# Substitutions in a nanobody against a bacterial acyl carrier protein

Target, bacterial acyl carrier protein: MKATVENVKEVIAEAEVLGDASEMKNDIPLRDQGIDSLDVVNVYLLLEEKFDIKIPDEDLSQVRTISDIVEYINKKVD

Starting nanobody, numbered sequentially like the target: QVQLVESGGGLVQAGGSLRLSCAASGSISGARMLGWYRQAPGKQRELVAAIFGEILGAYADSVKGRFTLSRDNAKNTVYLQMNSLKPEDTAVYYCNVYAGEEYWGQGTQVTVSS

Computed backbone of the complex, before any changes:
Amino acid sequence: MKATVENVKEVIAEAEVLGDASEMKNDIPLRDQGIDSLDVVNVYLLLEEKFDIKIPDEDLSQVRTISDIVEYINKKVD
Amino acid sequence: QVQLVESGGGLVQAGGSLRLSCAASGSISGARMLGWYRQAPGKQRELVAAIFGEILGAYADSVKGRFTLSRDNAKNTVYLQMNSLKPEDTAVYYCNVYAGEEYWGQGTQVTVSS
């Protein structure tokens, strides 16, 4: 399944909490946009489940923003 | 199938410390997430501390600076060091592991008296 800004934002909304992920900026790190550290951990777990991928520790620096996440997932599912 | 057994709970005075342990019956190497939840009477269960993968750890704001989560893969054990305990920390604490499926322990009671 291909990742898009929209379906990544759906995962973020499911993980928590802000109620409306539509206001999030695509190029700013999640933790700098009101997503607390526990919510970020849940986002990563739910991304692995939704897209059937694994994000190993060495790749965590590549998944800091919504844009990073979309690009990262689409490289993995190719 | 993984079985999780928590220990280390009990009664402690405010300001005290406890160390919770969660022993797994099988390997927790490769688990995607490990953590501790707690549930106080009449409240929803809440995530307190978690590790994603091997290194990314996170804490609830209410416990930051007081609680430390760690893991020992050789012993298949997850720990929660709880310092500076407050009466509001009183709850049943549950170990949680996500490894293909989600696994829960039976819980251990922590009671913090004033």

All structures and effects of sequence changes described here were computed, not measured.

## M33R

The first candidate carried M33R in CDR1, and predicted binding was improved. Met33 had packed against Val41 and Leu45 on a target helix. Arg33 kept that packing and added a hydrogen bond to target Asn42. Arginine probably suited the site because its long aliphatic stem can cover nonpolar residues while its tip reaches a polar neighbour. This became the working design.

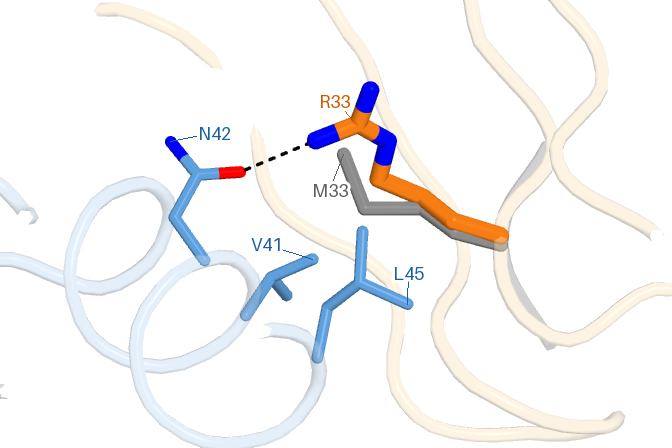
M33R near target Val41, Asn42 and Leu45, with the old side chain in gray, the new in orange and target residues in blue. In every panel, a dashed line is a polar contact in that particular model; the description keeps to bonds found in a majority of the models.

## I55V/L56D

Combining I55V and L56D in CDR2 brought a large predicted loss. Binder Ile55 had rested against target Asp57, and Leu56 against target Val41, Tyr44 and Leu60. The candidate had no reliable binding geometry. Burying a charged aspartate in that hydrophobic patch was the likelier problem, although the change to valine was not tested separately.

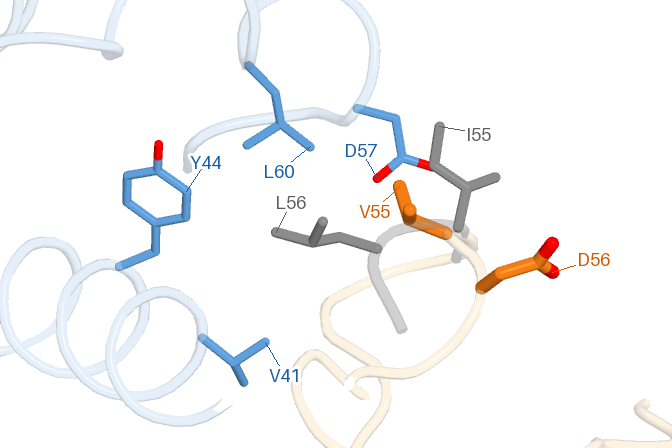
L56D and I55V laid onto the earlier design's pose, with target Val41, Tyr44, Asp57 and Leu60.

## E54Y/Y98F

With E54Y in CDR2 and Y98F in CDR3, predicted binding was reduced. Tyr54 preserved the backbone hydrogen bond that Glu54 had made to target Asp57. Phe98 still lay against target Leu45 but, lacking the tyrosine hydroxyl, lost the hydrogen bond and packing with target Glu49. That loss offered a plausible explanation, though a cost from Tyr54 could not be excluded.

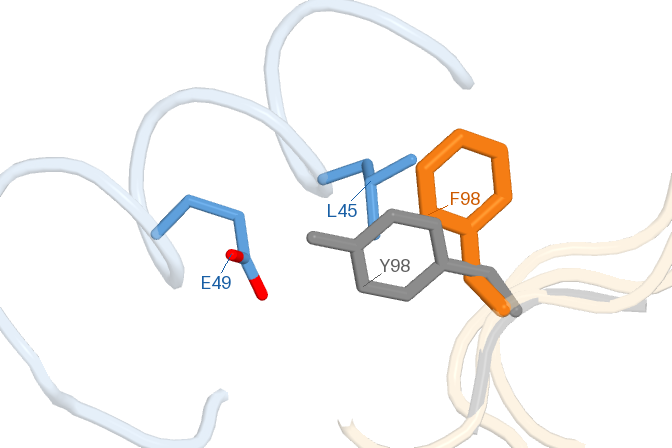
Y98F beside target Leu45 and Glu49.

## R32Q/R33K/Y98F

Two CDR1 substitutions, R32Q and R33K, together with Y98F, were predicted to be very harmful. Arg32 had formed a salt bridge with target Glu48, packed against target Lys54 and hydrogen-bonded to the backbone of target Ile55. Neutral glutamine cannot form a salt bridge, lysine might not reproduce the bond from Arg33 to target Asn42, and Phe98 again lacked the hydroxyl. The complex could not be modelled with confidence, and the individual effects remained unresolved.

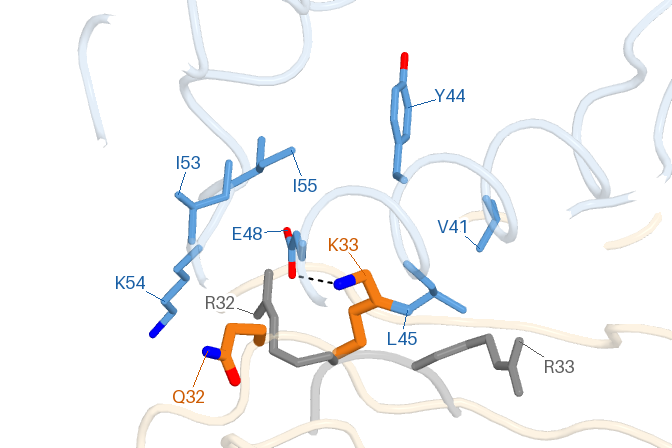
R32Q and R33K with target residues including Val41, Leu45, Glu48, Lys54 and Ile55.

## F52I/Y98F

Pairing F52I in CDR2 with Y98F sharply reduced predicted binding. Phe52 had occupied the centre of the interface, among target Val41, Tyr44, Leu45, Glu48, Ile55 and Leu60. Isoleucine is also hydrophobic, but its smaller, branched side chain probably could not cover the same surface. No dependable placement emerged, whereas E54Y/Y98F had retained one, which cast suspicion on Ile52.

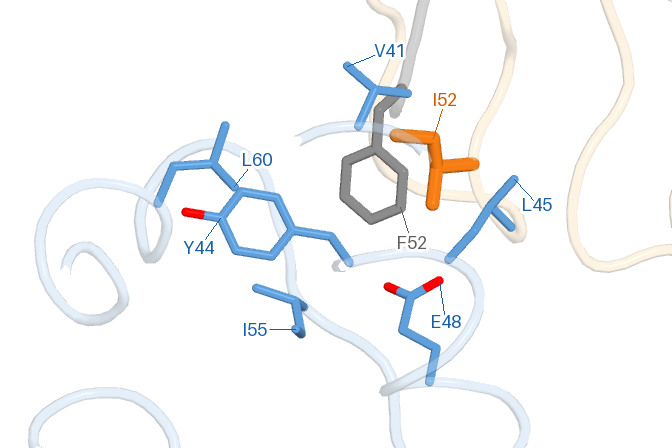
F52I among target Val41, Tyr44, Leu45, Glu48, Ile55 and Leu60.

## F52R/I55L

The candidate bearing F52R and I55L showed a large predicted loss. Arginine put a flexible, charged side chain where the Phe52 ring had met mostly nonpolar target residues, while leucine reshaped the side chain next to target Asp57. The first change seemed the more disruptive, but with the binder's position uncertain, the contacts could not confirm this.

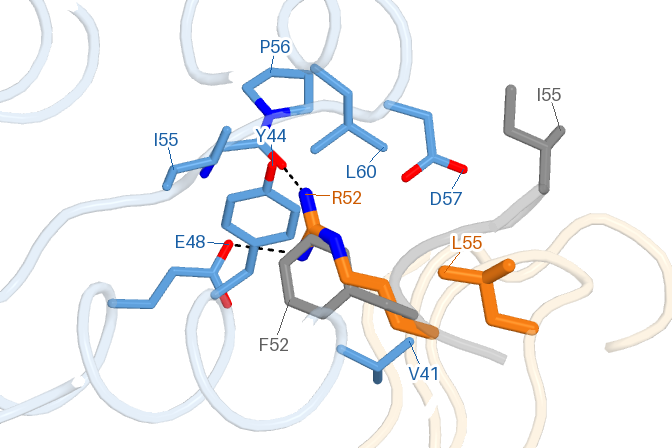
F52R and I55L with target residues including Val41, Tyr44, Glu48, Asp57 and Leu60.

## Y59G

On its own, Y59G was predicted to be very harmful. Tyr59, at the end of CDR2, had only grazed target Ser37 and Leu38, so its contacts did not explain why the model no longer placed the binder convincingly. The ring may have supported the nanobody's own structure, a role that glycine could not fill.

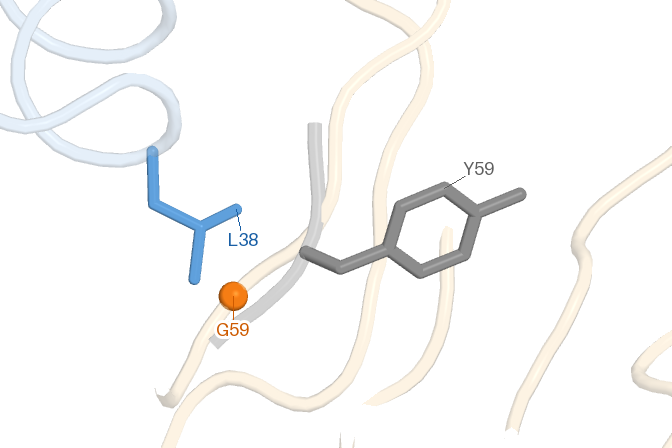
Y59G laid onto the earlier design's pose, near target Leu38.

## E54Q

After the single substitution E54Q, predicted binding was essentially unchanged. Gln54 made the same backbone hydrogen bond to target Asp57 as Glu54. Such a bond can persist through a change of side chain, and removing the negative charge gave no clear benefit. The working design kept Glu54.

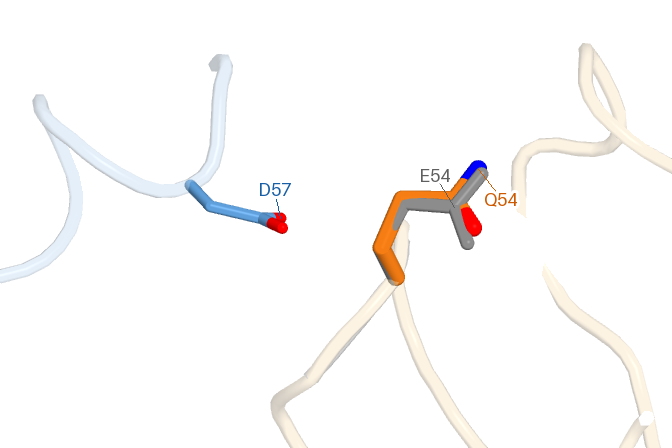
E54Q beside target Asp57.

## R32G/Y59W

Introducing R32G with Y59W greatly reduced predicted binding. Glycine removed the side chain that had bridged to target Glu48, and tryptophan placed a larger ring at the edge of the interface, near target Ser37 and Leu38. Either could have accounted for the absence of a well-defined complex.

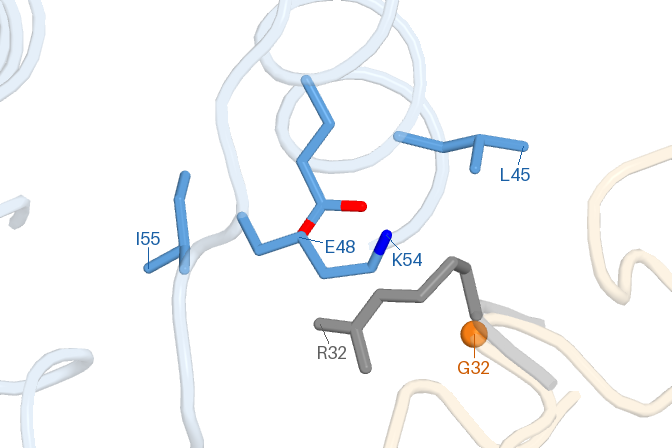
R32G laid onto the earlier design's pose, with target Leu45, Glu48, Lys54 and Ile55.

## R33I/A58P

A large predicted loss followed R33I/A58P. The side chain of isoleucine could not replace the hydrogen bond from Arg33 to target Asn42. In CDR2, Ala58 had fitted against target Ser37 and Leu38, and proline may have distorted the backbone there. The predicted arrangement was too uncertain to distinguish these effects.

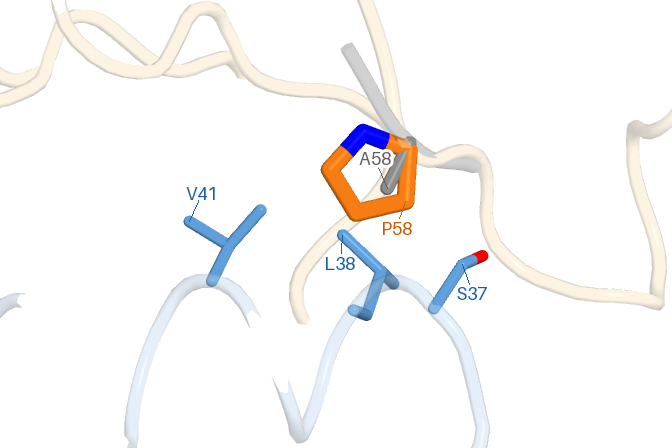
A58P laid onto the earlier design's pose, with target Ser37, Leu38 and Val41.

## R32K/F52M/G53S

Together, R32K, F52M and G53S were predicted to be very harmful. Lysine kept the charge that had paired with target Glu48, and methionine kept the hydrophobicity of Phe52, but neither kept the original shape. Serine added a side chain where Gly53 had just brushed target Asp57. Modest as each change appeared, the combination left no credible model of the complex.

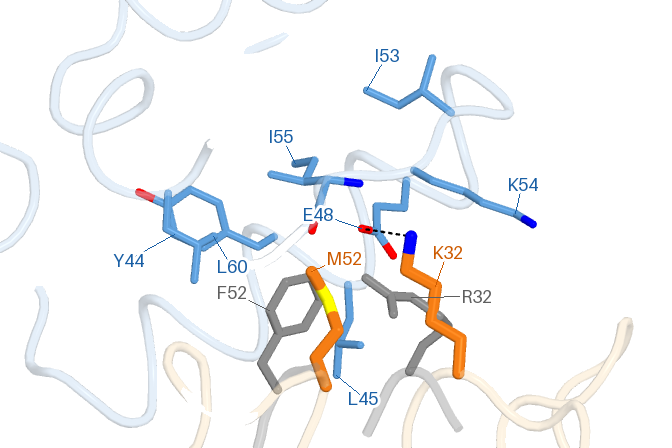
F52M and R32K with target residues including Tyr44, Leu45, Glu48, Ile55 and Leu60.

## F52L/E54I/Y59R

With F52L, E54I and Y59R, all in CDR2, predicted binding was much reduced and the binder's orientation became uncertain. Leucine offered less surface than Phe52 to the target's hydrophobic patch, isoleucine added branching beside the backbone bond to target Asp57, and arginine displaced the sensitive Tyr59. The result fitted a need for aromatic rings at 52 and 59 without isolating either.

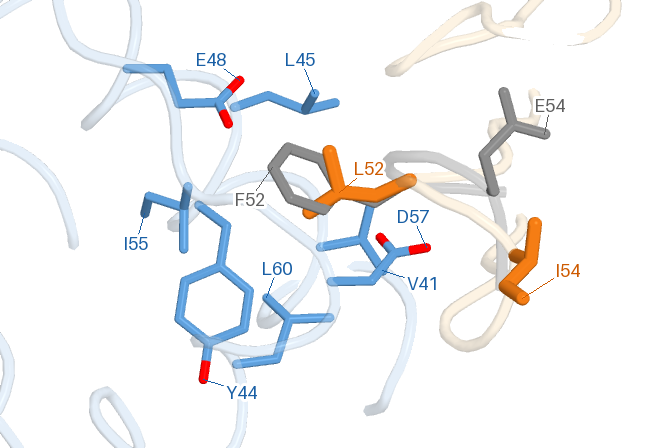
F52L and E54I with target Val41, Tyr44, Leu45, Glu48, Ile55, Asp57 and Leu60.

## L34V/E54Q

Combining L34V in CDR1 with E54Q produced a predicted gain. Neither Leu34 nor Val34 made steady contact with the target, and Gln54 simply retained the backbone bond to target Asp57, so the contacts did not explain the result. Because E54Q alone had made little difference, Val34 was probably involved, alone or with Gln54, perhaps by adjusting the packing beneath Arg32 and Arg33. Both substitutions entered the working design.

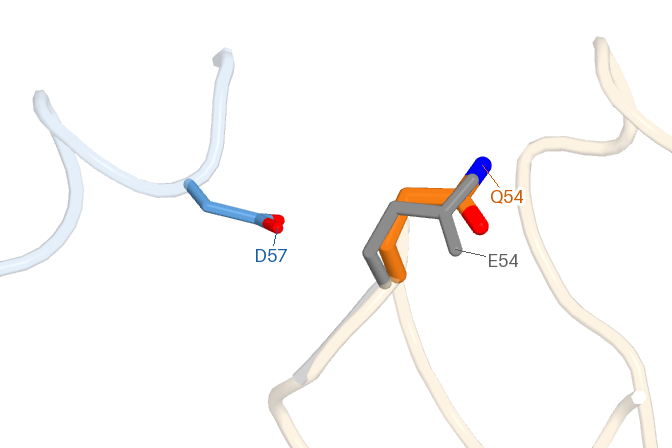
E54Q next to target Asp57.

## F52E/A58G/Y59I

The substitutions F52E, A58G and Y59I caused a large predicted loss. Glutamate brought a negative charge to a mostly hydrophobic site bordered by target Glu48, a poor match on both grounds. Glycine removed the methyl group that had met target Ser37 and Leu38, and isoleucine replaced the Tyr59 ring. No trustworthy complex was obtained, and all three may have contributed.

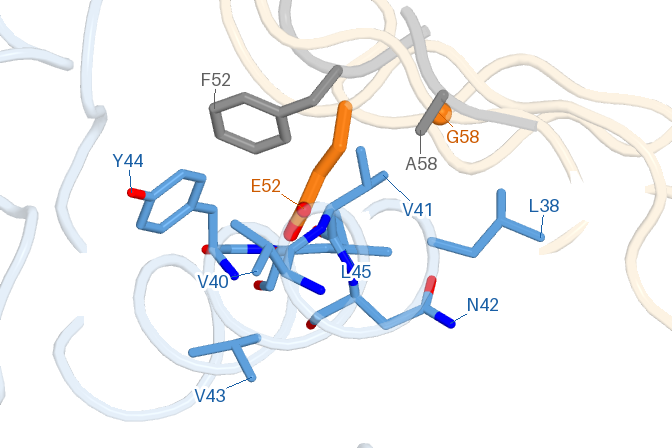
F52E and A58G laid onto the earlier design's pose, with target residues including Leu38, Val41, Tyr44 and Leu45.

## L56F

L56F was predicted to be harmless, though not helpful. Phe56 kept the contacts of Leu56 with target Val41, Tyr44 and Leu60 and also reached target Val40. The site evidently had room for a larger hydrophobic side chain, but the extra contact brought no clear advantage. Leu56 stayed in the working design.

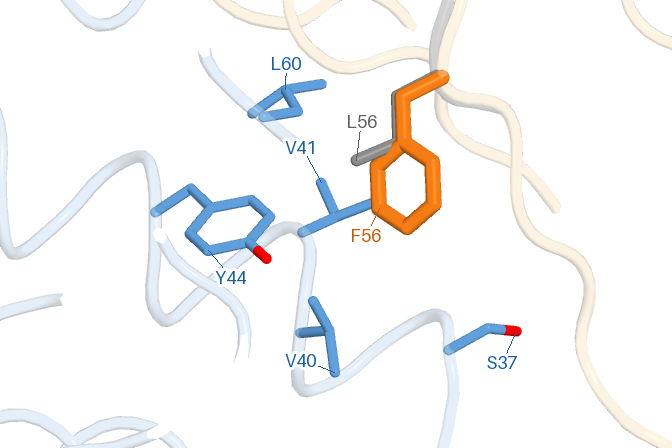
L56F among target Ser37, Val40, Val41, Tyr44 and Leu60.

## R32K

Tested alone, R32K greatly reduced predicted binding. In the working design, Arg32 engaged both the side chain of target Glu48 and the backbone of target Ile55, whereas the lysine variant could not be positioned reliably. Positive charge was therefore not sufficient. The broad guanidinium group of arginine probably spanned these partners in a way that a single amino group could not.

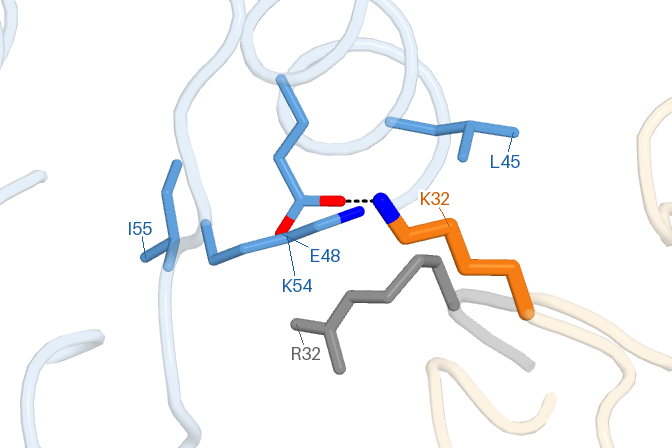
R32K with target Leu45, Glu48, Lys54 and Ile55.

## I55T/G57T/A99I

I55T and G57T in CDR2, joined by A99I in CDR3, improved predicted binding. Binder Ile55 had merely packed against target Asp57, but Thr55 hydrogen-bonded to it through both backbone and side chain. A hydroxyl is a more natural partner for a carboxylate than a hydrocarbon is. Positions 57 and 99 made no steady target contact before or after, although they may have shaped their loops, so the gain could not be assigned to Thr55 alone. All three were carried forward.

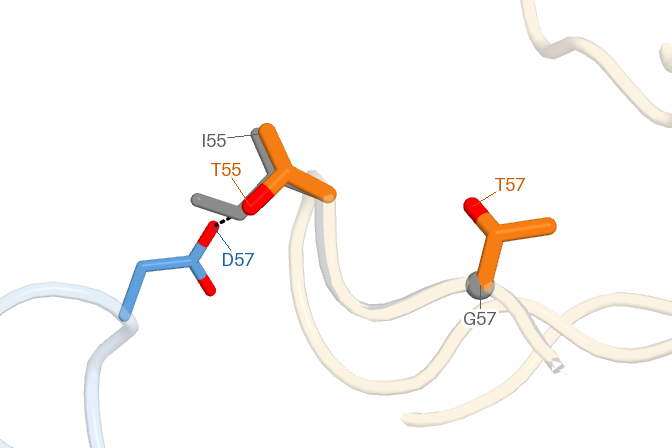
I55T and G57T near target Asp57.

## R33K/A58S/Y98D

The combination R33K/A58S/Y98D gave a large predicted loss. Lysine shortened the side chain that had reached target Asn42, and serine put a polar group beside target Leu38. Aspartate removed the Tyr98 ring from target Leu45 and introduced a negative charge near target Glu49, which it would be expected to repel. Without a convincing model of the complex, these remained possible causes only.

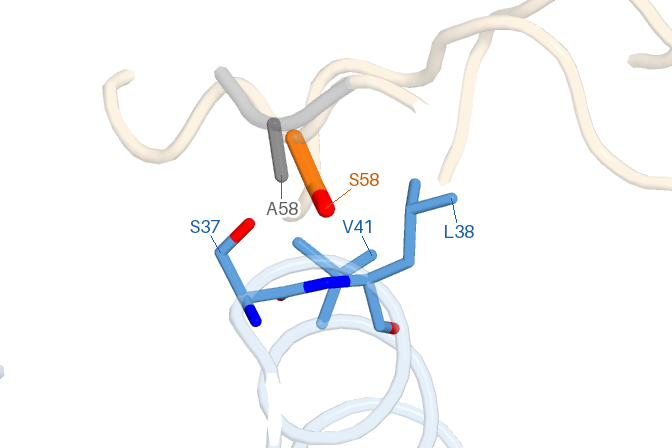
A58S laid onto the earlier design's pose, with target Ser37, Leu38 and Val41.

## The resulting design

The best design carried M33R/L34V/E54Q/I55T/G57T/A99I. Its predicted binding was greatly improved over that of the starting nanobody, and its interface was modelled with confidence.

Final sequence: QVQLVESGGGLVQAGGSLRLSCAASGSISGARRVGWYRQAPGKQRELVAAIFGQTLTAYADSVKGRFTLSRDNAKNTVYLQMNSLKPEDTAVYYCNVYIGEEYWGQGTQVTVSS

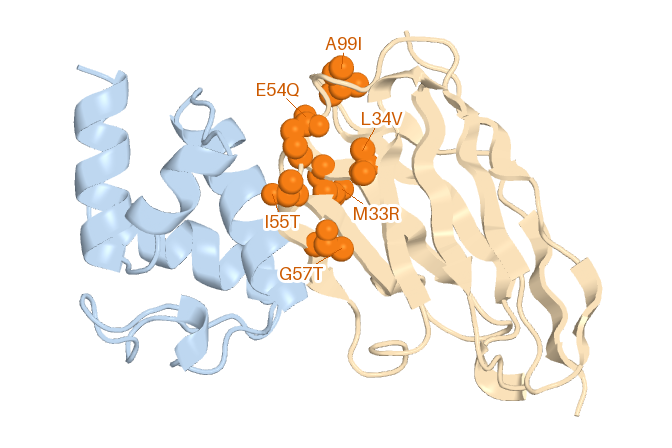
The whole final complex, with the target in pale blue, the binder in pale orange and the side chains that differ from the start as orange spheres.

## What the target wants from a binder

The predictions favored hydrophobic cover for the patch around target Val41, Tyr44, Leu45 and Leu60, supplied by Phe52 and by leucine or phenylalanine at binder position 56. Ala58 and the framework residue Leu47 extended this cover to target Leu38. Every candidate lacking Phe52 suffered a large predicted loss, though each also carried other substitutions.

Around that patch, the predictions favored well-shaped hydrogen-bond donors: Arg32 for target Glu48 and the Ile55 backbone, Arg33 for target Asn42, Tyr98 for target Glu49, and Thr55 for target Asp57. Single substitutions supported the two arginines directly, while the evidence for Tyr98 and Thr55 came from combinations. Binder position 54 bonded through its backbone and accepted glutamate or glutamine. Val34, Thr57 and Ile99 accompanied predicted gains without steadily touching the target.

The clearest changes to avoid were lysine at binder position 32 and glycine at 59. Less directly, the predictions argued against charge at 52 or 56, loss of the hydroxyl or ring at 98, and replacement of Ala58 by proline, glycine or serine.